The target is a leucine-rich repeat domain-containing protein from Bacteroidota. Its binding site spreads across a row of strands and the adjoining loops, and the binder is a helical miniprotein of 90 residues.

Target sequence: MPRNKKYWKRRFGAAETTAYYHHFDLRPIPDLDDEGLAYLLTNVKGVNMLDLNETEITNTSIALLTKLEYVNELRLKGCTEIDNDCIADLNKITSLQFLHVKNTGITIDGILQLTALTKLTTILFSNDDNKDVKEKMLLLKAMLPNCSFAINSIPYIFEEEY

Starting binder: QKDKYYELISSIIEIFDFEGKDDFLDLLQAVKKEDGDPEKYLPYFIFILKMLLKEAERDPDKKDKKELEEILKFLIKEVEKEKKKEKKKQ

Co-folded model of the target and the binder:
């Protein structure tokens, strides 16, 4: 059966009235899709920590998050239907301080376009292409001088930090 | 020495029940797989400890926040000292 708003309403009941979450942990719902997230966010205005790891959301959900007053930490680890097509929307969530996108379709080239996310202090991401990684990381450091990076769960240590 | 820092940081993550702790444990696991080269693993432990400190500082509701921040700052200092000692051996 397709999962629509009626499915999610039946599963979770009436929409929550909570407007602000400190930690909205949606990892227990691995089949959560874009319609499910839209339903659960019906009355939500802001989320400090949003955990969507290993769910079935797509780039469409990132556009949905741009309507919130803030998202300070966003975890998308293993959301395989998310890729660089969401970067323009992700760049609108200017409150972001922590971003985990390991095992998504988001690449270092996509992360280099997040020029508005000046509050980021940590980005965890995947990179399978070794071409020009050192050069691209120096660009990221110039763009986000207060940000720390991990690639494929390995801290990226700049030469001067040794 | 690597195993000592690994166990200590792992314990801090569990005892203080960090939200999103899977992120920290993944990084810590990667350090465990590195060989015993202090020039590599000491900067990685500093990275992880600083990331934990930033997470604690960002969370106004973190339980035992003051104690946690003091522990993390102390450990960062200790690992920085060890890193300096290892550089002098070269």
């Amino acid at each position: 059966m397709p999962r629509n708003k009626k499915y999610w309403k039946r599963r979770f009941g009436a929409a929550e009235t909570t407007a602000y979450y400190h930690h909205f942990d949606l990892r227990p719902i691995p089949d959560l899709d874009d319609e499910g997230l839209a339903y659960l966010l019906t009355n939500v205005k802001g989320v400090n920590m949003l955990d969507l790891n290993e769910t079935e959301i797509t780039n469409t959900s990132i556009a949905l998050l741009t309507k919130l007053e803030y998202v300070n930490e966003l975890r998308l680890k293993g959301c395989t239907e998310i890729d660089n097509d969401c970067i323009a929307d992700l760049n609108k969530i200017t409150s972001l301080q922590f971003l985990h996108v390991k095992n998504t379709g988001i690449t270092i080239d996509g992360i280099l376009q997040l020029t508005a996310l000046t509050k980021l202090t940590t980005i965890l991401f995947s990179n399978d292409d070794n071409k020009d990684v050192k050069e691209k990381m120096l660009l990221l450091k110039a763009m986000l001088p207060n940000c720390s990076f991990a690639i494929n769960s390995i801290p990226y240590i700049f030469e001067e930090e040794y | 020495q690597k195993d000592k820092y690994y166990e200590l940081i792992s314990s801090i993550i569990e005892i203080f029940d960090f939200e999103g702790k899977d992120d920290f444990l993944d990084l810590l696991q990667a350090v465990k797989k590195e060989d015993g080269d202090p020039e590599k693993y000491l900067p990685y432990f500093i990275f992880i400890l600083k990331m934990l400190l930033k997470e604690a500082e960002r969370d106004p509701d973190k339980k035992d926040k003051k104690e946690l921040e003091e522990i993390l700052k102390f450990l960062i200092k200790e690992v920085e000292k060890e890193k300096k000692k290892e550089k002098k051996k070269q």

At the outset, the binder's second helix pairs D22, D23 and D26 with target R27, R75 and K77, respectively. Its third helix lays Y44 and F47 around target P155 and sets R58 against target E73.

Every structure and outcome here is computed from a predicted interface rather than measured. Each candidate is built on, and compared with, the best design so far, called the reference.

Put simply, E55D is predicted to make the binder stick far less tightly. Binder E55 lies near the like-charged target E73, while the shorter aspartate has no lasting contact and the binder docks differently. Side-chain reach may matter, but the contacts alone do not explain the loss.

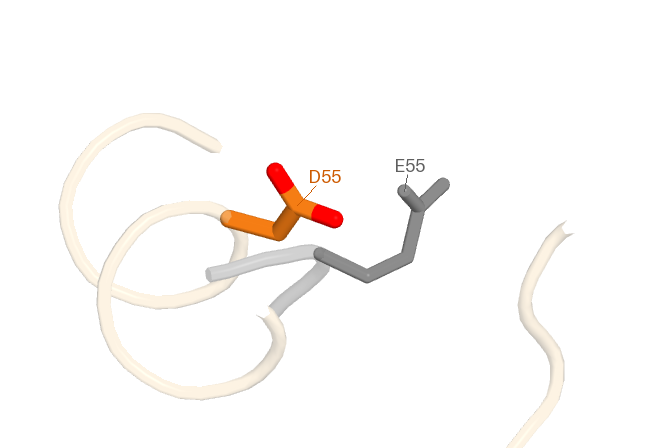
E55D, with the old binder overlaid on the new pose: the old side chain is gray, the new one orange, and target residues, blue in other close-ups, are too distant to appear. Dashes in these pictures mark polar contacts in a single prediction; the text goes by what most predictions agree on, which may be fewer bonds.

Against the reference, E19D+D23S+Y44I loses heavily on predicted affinity. In the reference, binder E19 rests on target H23 and M49, D23 bonds with target R75 and H100, and Y44 covers target I154, P155 and I157. All three side chains shrink, and the candidate cannot be placed reliably, so no single swap can be blamed.

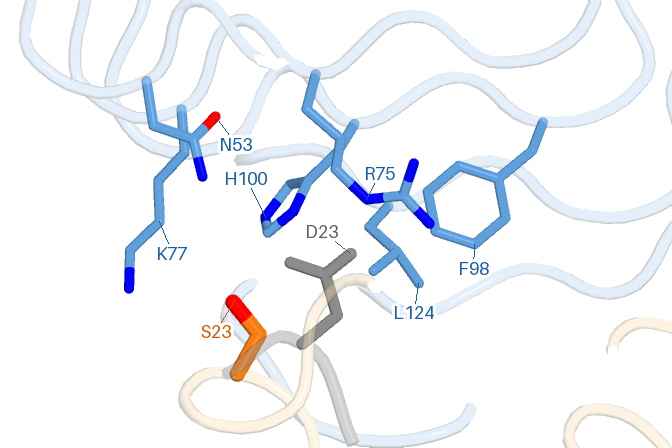
D23S overlaid on the reference pose, near target R75, F98 and H100.

The binder with G20A+D26N+L27F is a weaker predicted hit than the reference. Binder A20 only grazes target R75, as glycine does, and F27 adds packing on target L124 and A150. However, neutral N26 gives up the salt bridge to target K77, and binder D22 and D23 lose theirs too. The extra packing probably cannot repay the lost charge pairs.

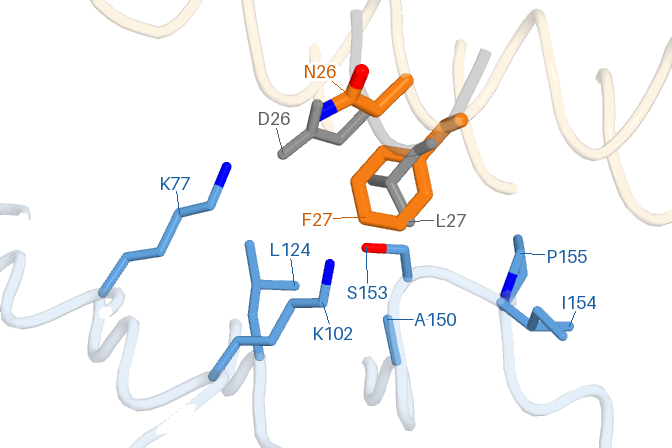
L27F and D26N beside target K77, L124, A150 and S153.

Under A30K, modelled binding is far worse. The binder's alanine just brushes target S153 and I154, whereas lysine leans on I154. Elsewhere, binder D23 gains a salt bridge to target K77 but leaves F98 and L124, and binder F47 leaves target F149. The long side chain may disturb the surrounding fit.

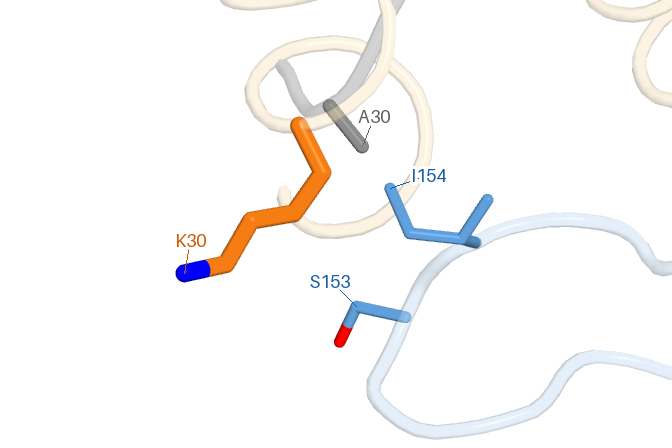
A30K next to target S153 and I154.

L27W+Y44V+E55T is expected to make the binder stick much less tightly. These swaps add bulk where leucine meets target S153 and P155, remove the ring lying over target I154 and I157, and take away the acid near target E73. No dependable pose emerges to show which matters most.

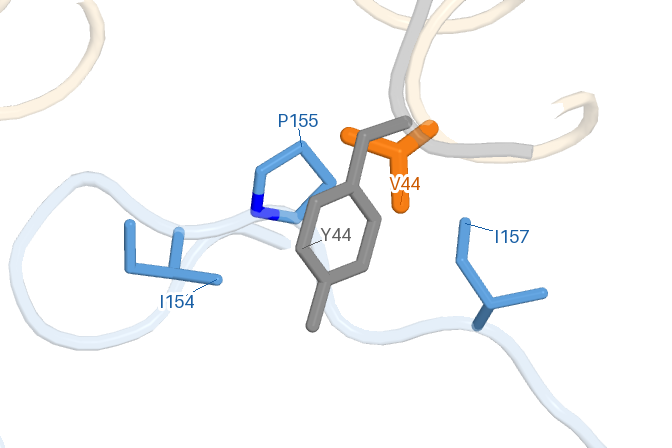
Y44V with target I154, P155 and I157.

Against the reference, D61Y loses by a wide margin on computed affinity. Binder D61 is a loop residue that skims target H22, and tyrosine finds no stable partner. The pose shifts, so binder D23 trades target R75 for K77, and binder E19 replaces D22 at target R27. Even a peripheral swap can apparently rearrange central charge pairs.

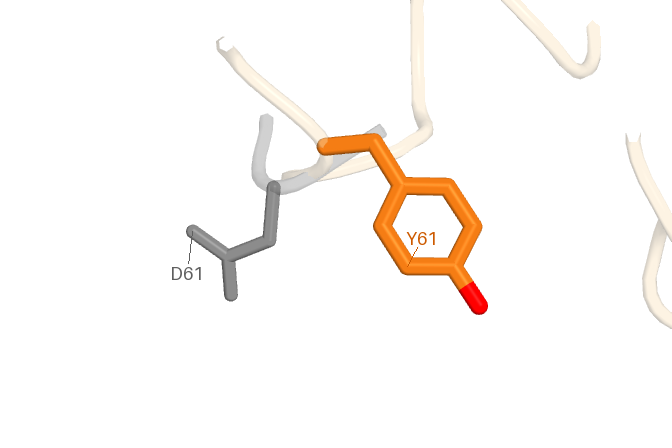
D61Y, with the old binder overlaid on the new pose and no target residue near enough to draw.

The binder with K54W is a stronger predicted hit and becomes the reference. Lysine touches target T121 and hydrogen-bonds to S148; tryptophan gives up that bond but spreads across target E73, Q97, F98 and T121. Its broad ring plausibly covers this patch better than a thin, flexible chain. Binder R58 also gains hydrogen bonds to target N48 and Q97, though some packing on target P155 and I157 is lost.

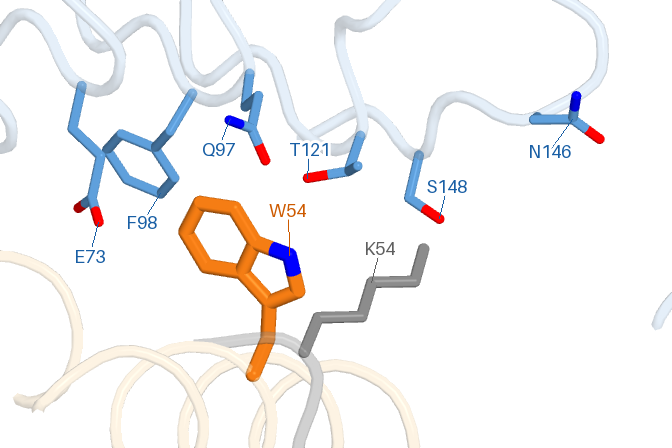
K54W among target E73, Q97, F98, T121 and S148.

Under R58L, predicted binding is far worse. Binder R58 forms a salt bridge with target E73 alongside those hydrogen bonds. Leucine can supply neither interaction, and the candidate has no trustworthy placement, which suggests that the arginine is a polar anchor.

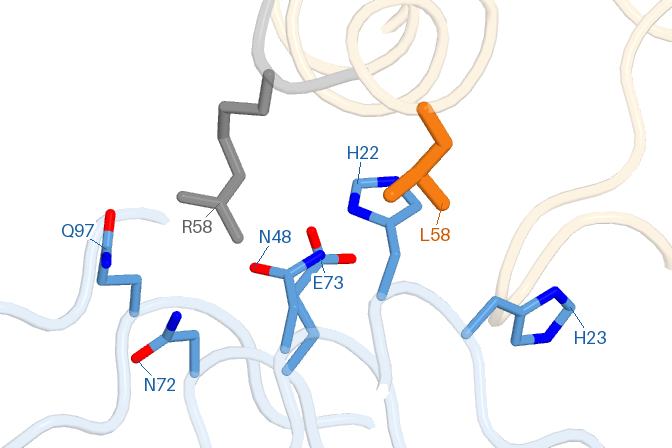
R58L overlaid on the reference pose, near target N48, E73 and Q97.

Put simply, D26E+Y44Q+F47W is predicted to leave the binder sticking about as before. Binder E26 keeps the reference's salt bridges to target K77 and K102 and adds a hydrogen bond to S153. Binder Q44 loses target I154, while W47 adds target T122 and I157. Gains and losses may cancel, and the swaps are not kept.

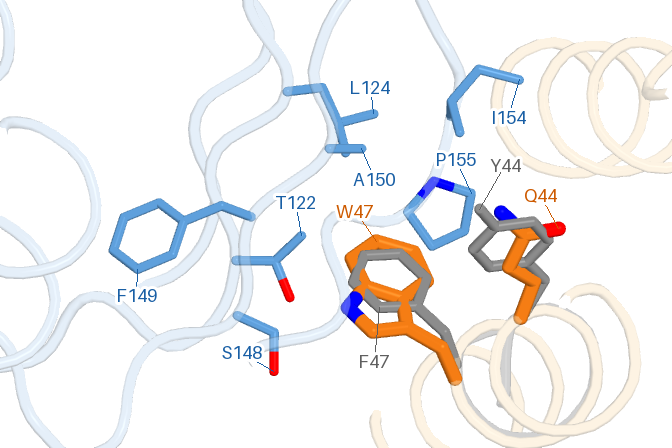
F47W and Y44Q with target T122, F149, I154 and P155.

Against the reference, D23Y+W54Y+E55W loses badly on modelled affinity. Binder D23 and E55 both pair with target R75 in this reference, and aromatic replacements erase those charges, while position 54 offers a smaller ring to the patch around target F98. Lost charge pairing is a plausible cause, but the pose is too uncertain to tell.

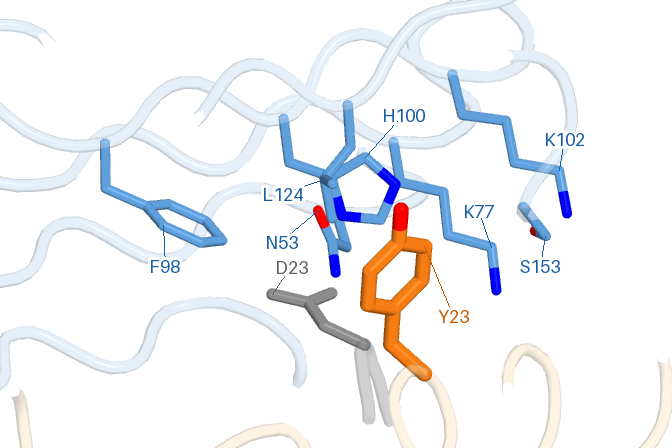
D23Y overlaid on the reference pose, near target K77, F98, H100 and L124.

The binder with L27M+F47W+P60M is a much weaker predicted hit. In the reference, binder L27 meets target S153, F47 sits on target S148, F149, A150 and P155, and P60 lightly touches target H22. Replacing proline may loosen the binder's loop and tryptophan may fit awkwardly, but without a credible pose these remain guesses.

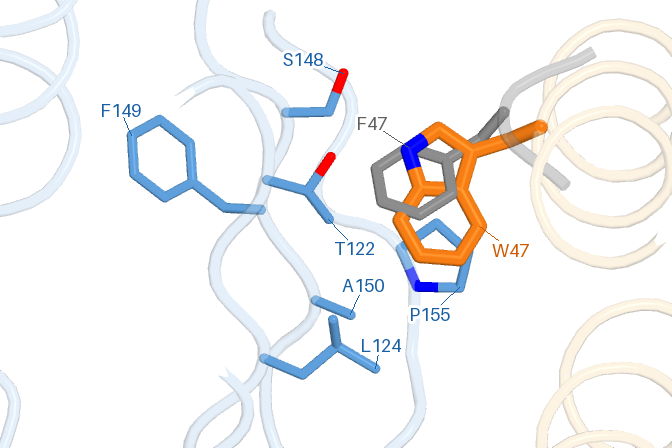
F47W near target S148, F149, A150 and P155.

Under K2P+F16Y+D26E, computed binding is better, and all three swaps join K54W in the reference. Positions 2 and 16, in the binder's first helix, make no persistent target contact before or after. Binder E26 retains the salt bridges to target K77 and K102, packs against K77 and hydrogen-bonds to target S153. Its extra reach is an appealing explanation, though this candidate cannot separate it from the other swaps.

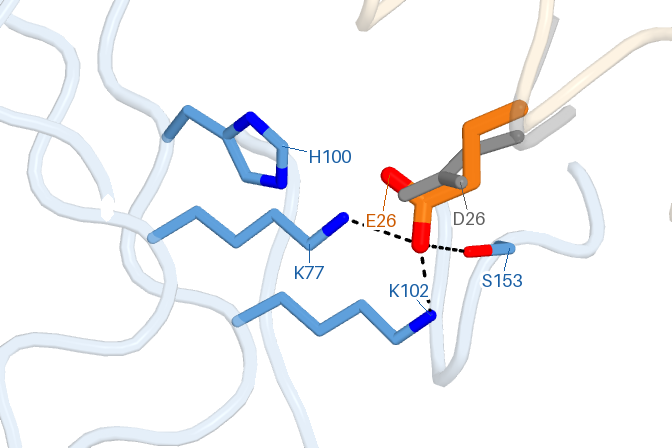
D26E with target K77, H100, K102 and S153.

D23E is predicted to make the binder stick less tightly. Like aspartate, glutamate bonds with target R75 and H100, and it adds a hydrogen bond to target N53. Yet it leaves target L124 and approaches the negative target D51. Here, extra length seems to carry the charge into less welcoming surroundings.

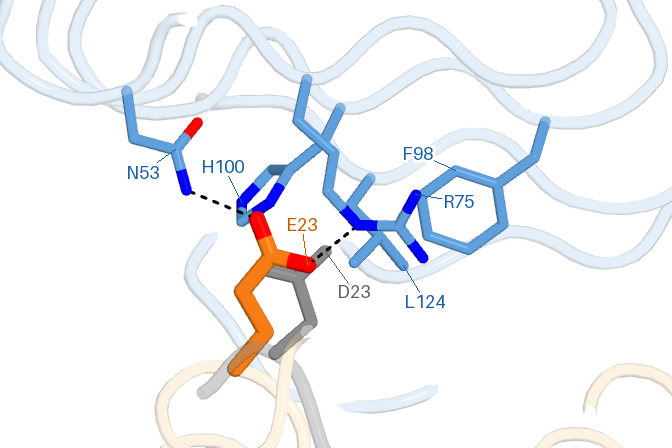
D23E among target N53, R75, H100 and L124.

Against the reference, D22S+R58G+K83R loses heavily on predicted affinity. Binder S22 forfeits the salt bridge to target R27, and G58 loses the links to target N48 and E73. Binder R83 keeps lysine's hydrogen bond to the backbone of target E161, but not its packing on Y162. The result fits an anchoring role for R58 without isolating it.

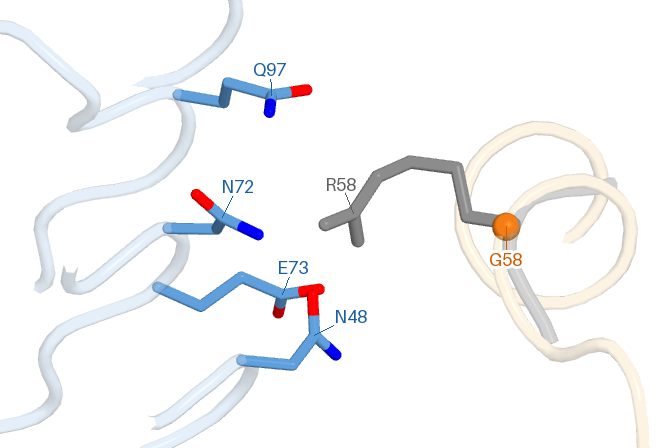
R58G facing target N48, N72, E73 and Q97.

The binder with G20L+E26W+R58N is a far weaker modelled hit. Leucine adds bulk where the binder's glycine skirts target H23, M49 and R75, and the other swaps remove the charges that pair with target K77, K102 and E73. The candidate settles into no convincing pose, and any of the three could contribute.

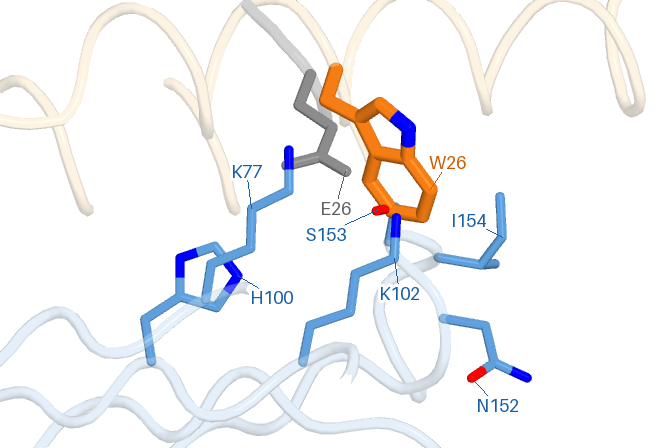
E26W overlaid on the reference pose, near target K77, K102 and S153.

Under F47W alone, predicted binding is worse. Tryptophan keeps phenylalanine's partners and adds target T122 and I157, but binder M51 loses target F98 and binder D59 loses target H22. The larger ring may nudge the third helix, gaining local contact at the expense of the fit farther along.

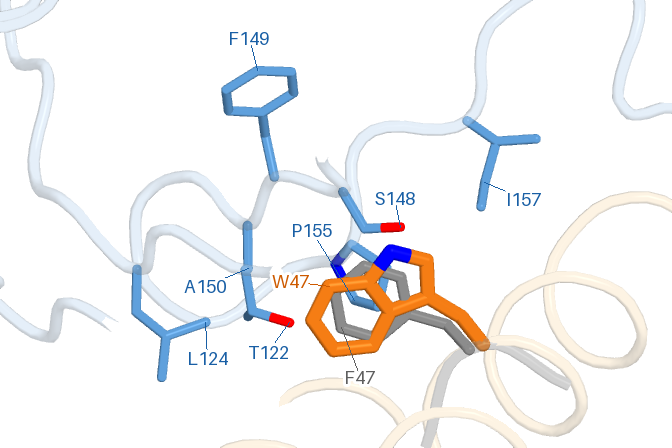
F47W against target T122, F149, P155 and I157.

The best design overall is therefore K2P+F16Y+D26E+K54W. It is predicted to bind far better than the start, with a confidently modelled interface.

Final binder: QPDKYYELISSIIEIYDFEGKDDFLELLQAVKKEDGDPEKYLPYFIFILKMLLWEAERDPDKKDKKELEEILKFLIKEVEKEKKKEKKKQ

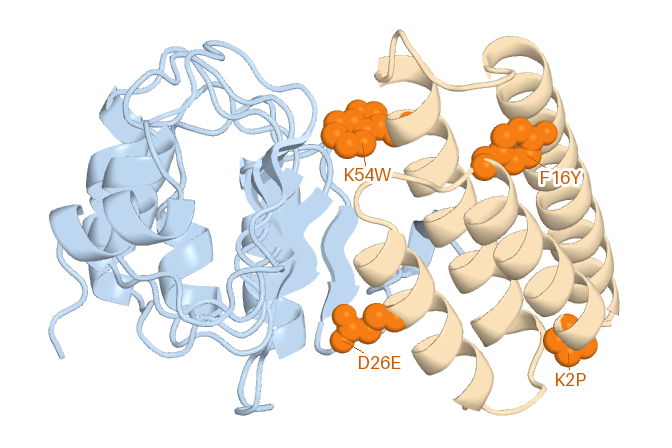
The whole final complex, with the target pale blue, the binder pale orange and the side chains changed from the start as orange spheres.

For this target, the predictions favor acids on the binder's second helix facing the target's basic residues: D22 for R27, D23 for R75, and E26 for K77 and K102. Length matters as well as charge, with aspartate preferred at 23, while the support for glutamate at 26 comes only from combined swaps. On the binder's third helix, they favor tryptophan at 54 over target Q97 and F98, arginine at 58 beside target N48 and E73, glutamate at 55 near target R75, and phenylalanine at 47 by target F149 and P155. Binder Y44 covers the adjacent hydrophobic loop, though it is never tested alone.

The predictions argue against removing those charges, shortening binder E55, or introducing lysine at 30, tryptophan at 47 or tyrosine at 61. Added bulk appears useful only where it covers target surface without unsettling the rest of the interface.